A nanobody against a Streptomyces DUF2690 domain-containing protein

The target is a DUF2690 domain-containing protein from Streptomyces: MRMISTAVATLALAASSLIPATHTTAPHTSAKAPLPTCKGLTCNGLTPEEGGCADNADTLDSRTLGSARVELRYKAACRAAWVRVHGPVGTVGTVANTANPQNTYETRIDRGSDAHSRMVNDMDLKAAACMTVPGAGTVCTDWK

The starting binder is a nanobody, numbered sequentially along its chain: EVQLVESGGGLVQAGGSLRLSCVASGITVETSLLAWYRQPPGNERDWVATIWYDITDVADSVKGRFTVSRDNAKNTLYLQMNSLEPEDTATYYCWDDFSKIWGQGTLVTVSS

Predicted complex (target, then binder):
């Protein structure tokens, strides 16, 4: 007759071998958002993802042009800003800061309906974003 | 080739006004990200004002006294400086961020 005791041994081993530090608390995996790897000047030219700045970023200002939208995005933990645009293919977004000299990065929607840029330093600086929509013109946020 | 040429500097009494000009070639000032900087004698170059499309900003130290503007027909950037103070004494430079070109500067001296 087969023993019930087999189940007990399996349970113990399984528990210990499956504990990566991440136990499941099912992370709202969101709880495992990457820590920032840059701050201010060292964020210049990194993507928000590369800098660990993308999760829970703020929108400091935005504008619309027709159905298109430009957002000045910011992560306080990184002290860095970037532009996100929503619109048709060919829409271009540009972010700039008030550094000396200024830094800028550009993004374009090449497919789909949105894109975002690399970051500029925004530590003790201001930033702004402009969007140009093909056939419709250009709008800009304020300097924030 | 991009060129930026400043003019309009000179000697002025405190409380006076000057307008600086930056004539551009090789770029279009209407769409360019342009700025004024200044370098006081013996000091580092400081940001003064920025214009991009229809948005402008000025440094806190000159807010309410200095205004940046442009004339698209003349392809020229301006800095209107009012209520000048001795600490405004500096060489003033225009800067185009897209081409990374400085002008050669124009000297402003404000006497007490």
């Amino acid at each position: 007759m087969r023993m019930i005791s087999t189940a007990v041994a399996t349970l113990a081993l399984a528990a210990s071998s499956l504990i990566p530090a991440t136990h499941t608390t099912a992370p709202h995996t969101s709880a495992k958002a990457p820590l920032p790897t840059c701050k201010g000047l060292t964020c210049n030219g990194l993507t928000p993802e590369e800098g660990g700045c993308a999760d829970n970023a703020d929108t400091l200002d935005s504008r619309t042009l027709g159905s298109a939208r430009v957002e000045l995005r910011y992560k306080a933990a990184c002290r860095a800003a970037w532009v996100r645009v929503h619109g048709p293919v060919g829409t271009v977004g540009t972010v700039a800061n008030t550094a000396n000299p200024q830094n800028t990065y550009e993004t374009r929607i090449d497919r789909g309906s949105d894109a975002h840029s690399r970051m500029v330093n925004d530590m003790d600086l201001k930033a702004a974003a402009c969007m140009t929509v093909p056939g419709a013109g250009t709008v800009c946020t304020d300097w924030k | 080739e991009v060129q930026l040429v400043e003019s309009g500097g000179g000697l002025v009494q405190a409380g006076g006004s000057l307008r600086l000009s930056c004539v551009a070639s090789g770029i279009t000032v209407e769409t360019s990200l342009l700025a004024w900087y200044r370098q006081p004698p013996g000091n580092e170059r400081d940001w003064v004002a920025t214009i991009w499309y229809d948005i402008t900003d000025v440094a806190d130290s000159v807010k309410g006294r200095f205004t940046v503007s442009r004339d698209n027909a003349k392809n020229t950037l301006y800095l209107q400086m009012n209520s000048l103070e001795p600490e405004d004494t500096a060489t003033y430079y225009c800067w185009d961020d897209f081409s990374k070109i400085w002008g050669q500067g124009t000297l402003v001296t404000v006497s007490s």

All structures and binding effects described here are computed, and only experiments could confirm them.

The first variant is W95M, in the binder's CDR3, where the tryptophan rests against target P101. Predicted binding is weaker, and the starting design remains the incumbent. The methionine variant has no reliable pose. A flexible chain probably makes a poor substitute for the flat aromatic face that a proline ring tends to favor.

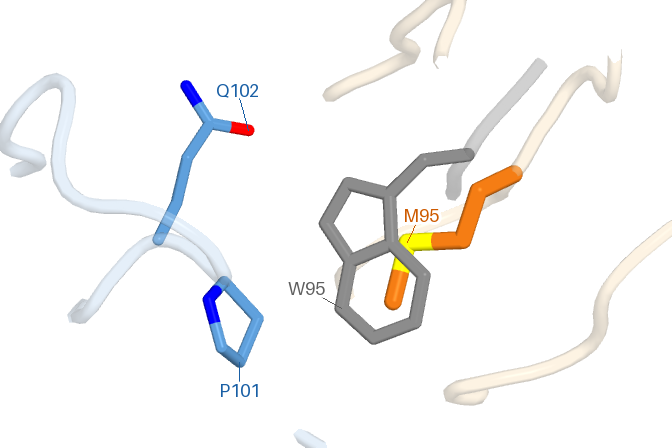
W95M beside target P101 and Q102, with the old side chain in gray, the new one in orange and target residues in blue. Only one of the repeated predictions is pictured each time, with dashes for its possible hydrogen bonds; only those that persist from model to model count as bonds in the text.

K100R, also in CDR3, replaces a lysine that only grazes target Q102. The calculation strongly disfavors this swap and cannot place the binder with confidence. The positive charge is conserved, and so slight an original contact does not explain the loss.

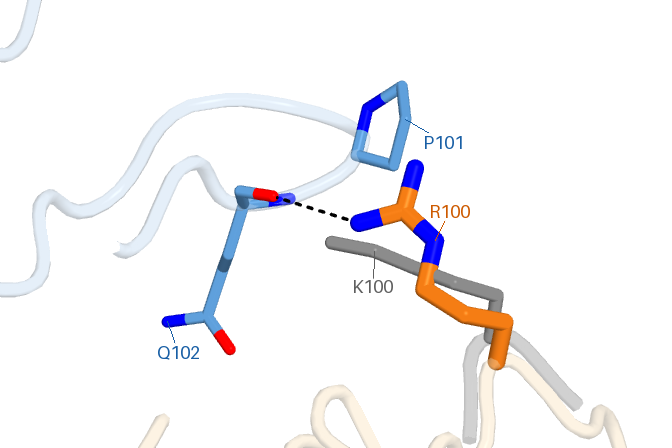
K100R with target P101 and Q102.

In CDR2, I55S changes an isoleucine that lies against target C140, T141 and W143. Predicted binding is much weaker, and no dependable pose emerges. Serine is small and polar, so it likely leaves uncovered the surface that isoleucine buries.

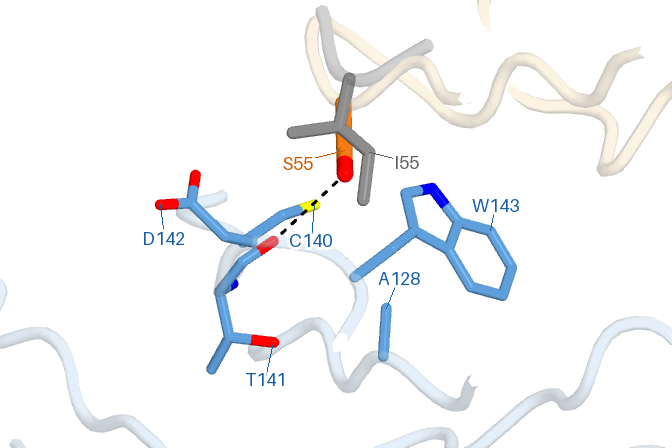
I55S near target C140, T141 and W143.

Nearby in CDR2, D57E lengthens an aspartate that contacts target K126 and W143 and forms a salt bridge with the lysine. Predicted binding is much stronger, and this variant becomes the incumbent. The glutamate keeps the W143 contact, although this model shows no salt bridge. Elsewhere, binder W102 gains contact with target P101, while binder D97 stops packing against target Q102. The extra methylene may let the acid sit more comfortably beside the tryptophan, but the contacts do not fully account for so large a gain.

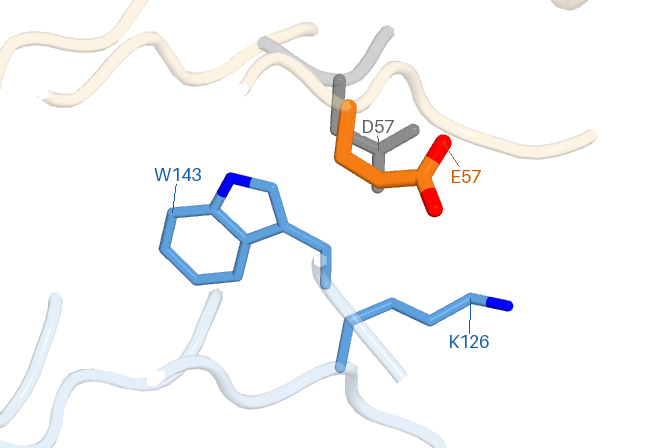
D57E with target K126 and W143.

With E57 carried forward, T50S removes a methyl group from a CDR2 threonine that hydrogen-bonds to target Q102 and leans on target W143. The swap is heavily disfavored by the calculation. Serine retains both interactions, so the contacts alone offer no explanation. The methyl may fill a small space or hold the hydroxyl in a useful orientation.

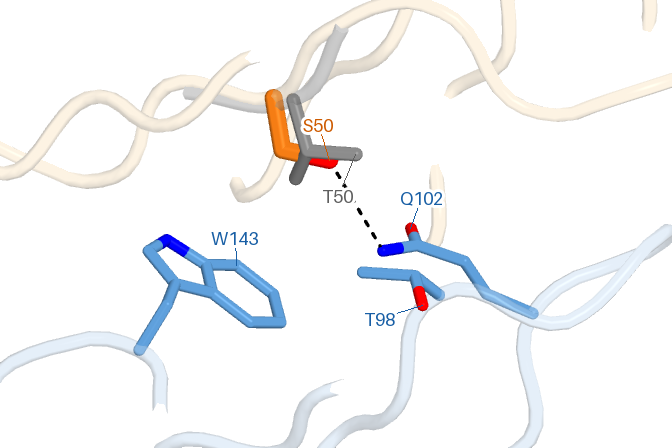
T50S among target T98, Q102 and W143.

L33Q puts an amide into CDR1, where leucine touches target Q102 and W143. The result is far weaker predicted binding. Glutamine stays against Q102 and makes a hydrogen bond to target T104, but it leaves W143, and binder Y53 loses contact with target C130. The new bond apparently cannot repay the cost of putting a polar group in a nonpolar one's place.

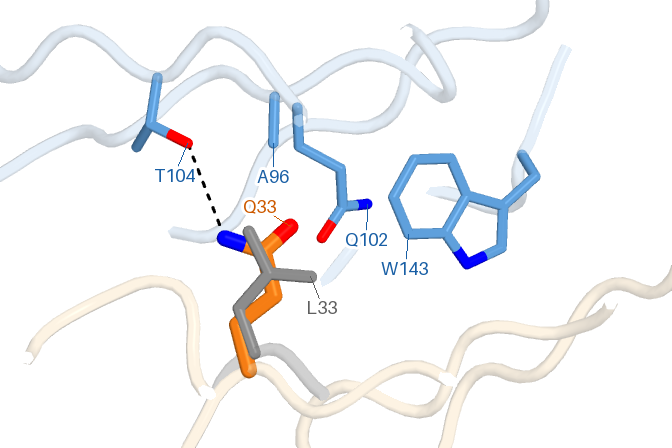
L33Q with target Q102, T104 and W143.

I55Y sets an aromatic ring in place of the CDR2 isoleucine that meets target C140, T141 and W143. The calculation disfavors it by a wide margin and finds no trustworthy pose. Since both serine and tyrosine fare badly here, the site seems to need a particular size or shape.

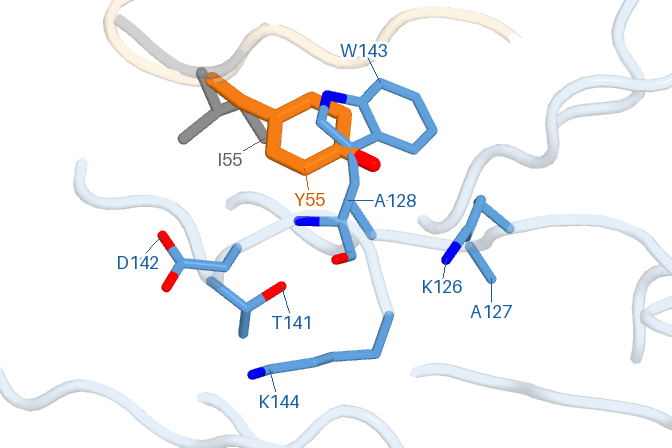
I55Y overlaid on the earlier design's pose, near target T141, D142 and W143.

Y53K exchanges the CDR2 tyrosine covering target C130, T138 and C140 for lysine. Predicted binding falls sharply, and the binder's placement becomes uncertain. This patch of the target's strands is uncharged and fairly nonpolar, and it probably offers little compensation for burying an ammonium group.

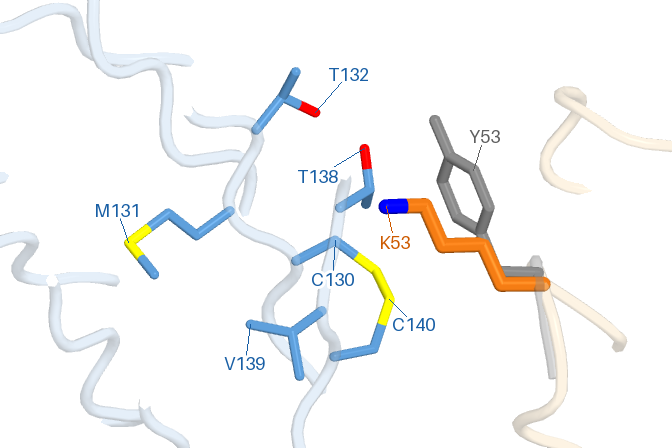
Y53K overlaid on the earlier design's pose, with target C130, T138 and C140.

Back in CDR1, L33T shortens the leucine that contacts target Q102 and W143. This variant is strongly disfavored in the calculation, with no convincing pose. Like glutamine, threonine brings polarity to the site, and it also supplies less hydrocarbon surface than leucine.

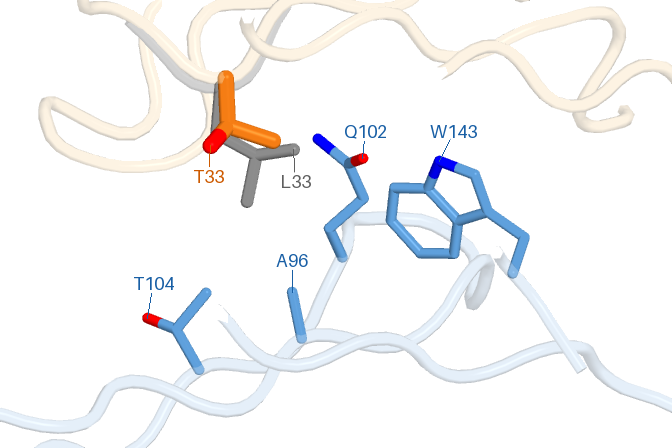
L33T overlaid on the earlier design's pose, with target Q102, T104 and W143.

L33Y gives the same position, beside target Q102 and W143, a larger aromatic side chain. Predicted binding is much weaker, and the model settles on no reliable arrangement. The rigid ring may be too bulky for a space that accommodates leucine.

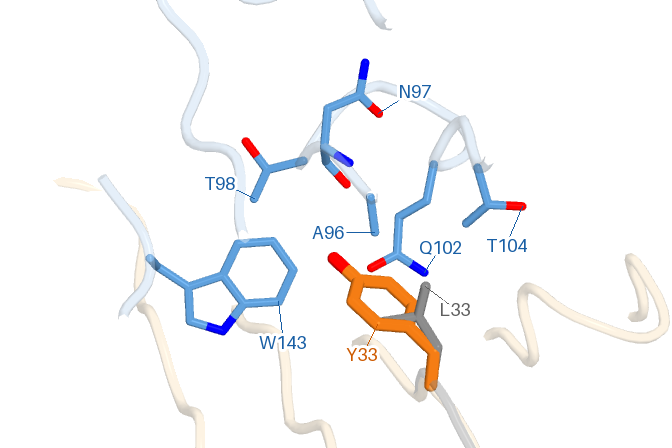
L33Y overlaid on the earlier design's pose, near target A96, Q102 and W143.

In CDR3, D97T replaces an aspartate that hydrogen-bonds to target T104. The calculation favors the swap, and the incumbent now carries D57E/D97T. Threonine makes its hydrogen bond to target Q102 instead and packs against both Q102 and T104, while neighboring binder F98 comes into contact with target T94 and T104. A neutral hydroxyl with a methyl beside it likely suits this polar but uncharged surface better than a carboxylate, which is costly to strip of water.

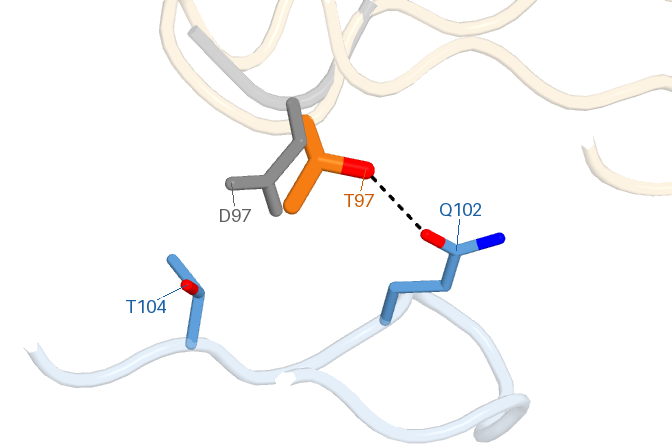
D97T with target Q102 and T104.

On this background, I55W installs the largest aromatic side chain where isoleucine contacts target C140, T141 and W143. Far weaker binding is predicted, and the pose is unresolved. As with tyrosine, the ring system probably cannot fit without displacing CDR2.

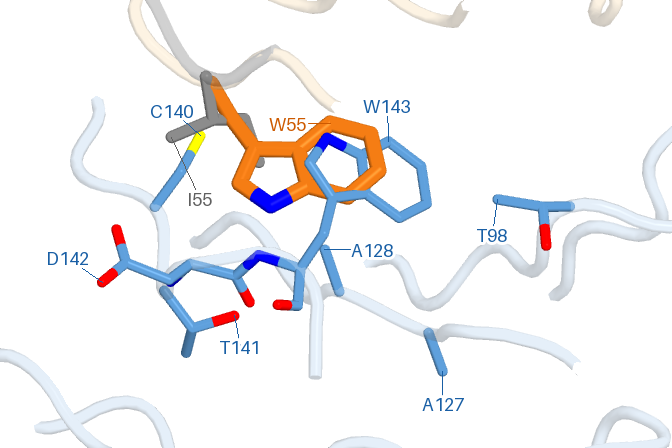
I55W overlaid on the earlier design's pose, near target C140, T141 and W143.

L33I moves the branch point of the CDR1 leucine, which in the present incumbent packs only against target W143. Predicted binding is essentially unchanged, and leucine is retained. Isoleucine gives up that packing and merely brushes target A96, Q102 and T104, while binder W52 gains contact with target A128. Set beside glutamine, threonine and tyrosine, this suggests that a medium-sized hydrocarbon matters more here than any one contact.

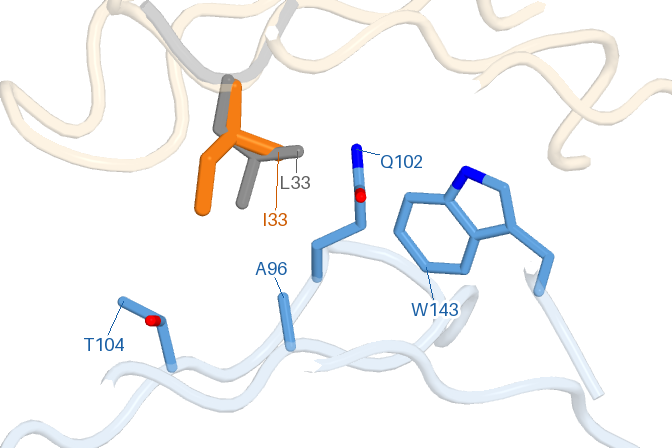
L33I among target A96, Q102, T104 and W143.

Y53I substitutes an aliphatic side chain for the CDR2 tyrosine over target C130, T138 and C140. The calculation shows no real preference, so the incumbent keeps its tyrosine. Isoleucine holds T138 and C140 but not C130. Binder W52 picks up target A128, whereas binder T97 loses its packing on target T104 and binder F98 leaves target T94. Given the lysine result, the patch seems to want nonpolar cover, which need not be aromatic.

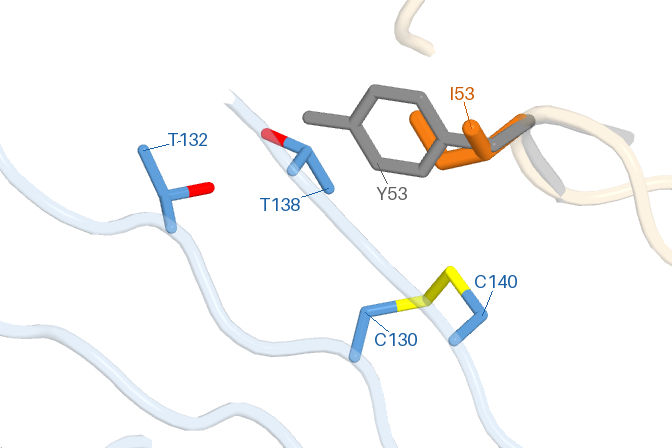
Y53I with target C130, T138 and C140.

A35L enlarges a CDR1 alanine that has only a glancing contact with target Q102. Predicted binding is weaker, and alanine stays. Leucine makes only marginal contact with target T98 and Q102, and the binder's framework suffers: Y37 loses its packing on target P101 and its hydrogen bond to the Q102 backbone, and R45 loses its backbone hydrogen bond to target N100. The added bulk plausibly pushes this target loop away from the framework.

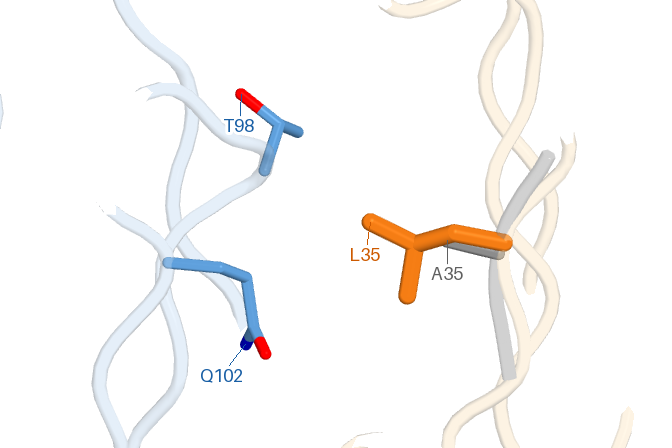
A35L beside target T98 and Q102.

I55L replaces the CDR2 isoleucine against target C140, T141 and W143 with its isomer. It is strongly disfavored by the calculation. Leucine keeps T141 and W143 but trades C140 for target D142, and binder L33 loses contact with W143. Because size and hydrophobicity hardly change, the likely requirement is isoleucine's shape, with its branch close to the backbone.

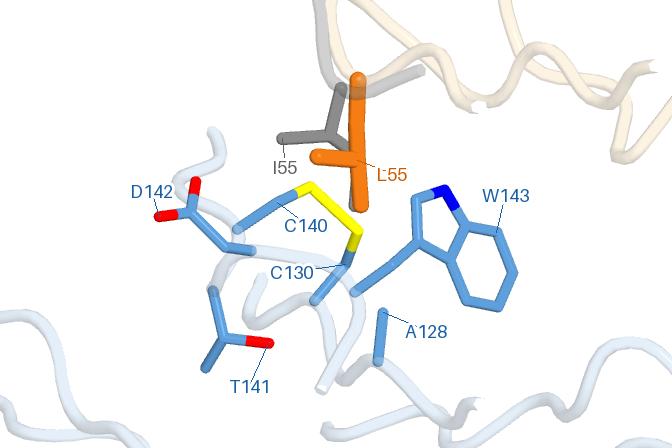
I55L with target C140, T141, D142 and W143.

The best design overall carries D57E/D97T, with a confidently modelled interface and much stronger predicted binding than the start: EVQLVESGGGLVQAGGSLRLSCVASGITVETSLLAWYRQPPGNERDWVATIWYDITEVADSVKGRFTVSRDNAKNTLYLQMNSLEPEDTATYYCWDTFSKIWGQGTLVTVSS

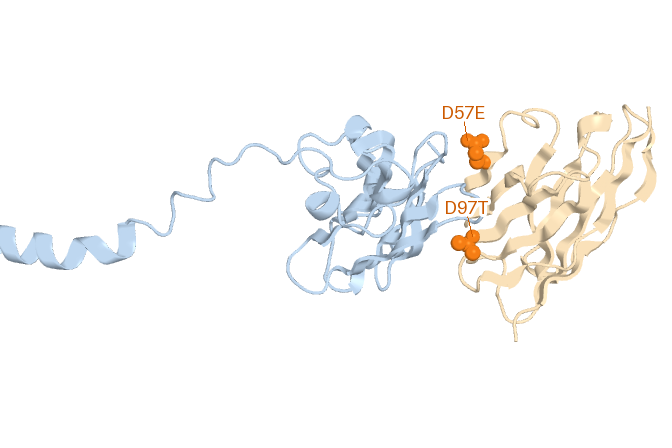
The final complex, with the target in pale blue, the binder in pale orange and the side chains that differ from the start as orange spheres.

The predictions favor a binder that surrounds target W143 and covers the adjoining strands with closely fitted, largely nonpolar side chains. Binder position 55 prefers isoleucine to every replacement tried, position 33 accepts leucine or isoleucine, position 53 accepts tyrosine or isoleucine, and position 50 prefers threonine to serine. Binder W52, which was never varied, spreads across target T94, V95, A96, A129, C130 and W143. At binder position 57, glutamate is favored over aspartate, and in the final model it both packs on W143 and forms a salt bridge with target K126.

Around the target loop from T98 to Q102, the models favor neutral hydrogen bonds and aromatic packing. Binder T50 and T97 bond to Q102, the framework residues Y37, R45 and W47 hold the loop with bonds involving backbone atoms, and binder W95 rests on P101. The calculations argue against added bulk at binder positions 33, 35 and 55, small or amide-bearing polar replacements for the aliphatic contacts, lysine at 53, methionine at 95 and arginine at 100. Even conservative swaps can shift predicted binding greatly on this surface, so side-chain shape deserves as much attention as chemical class.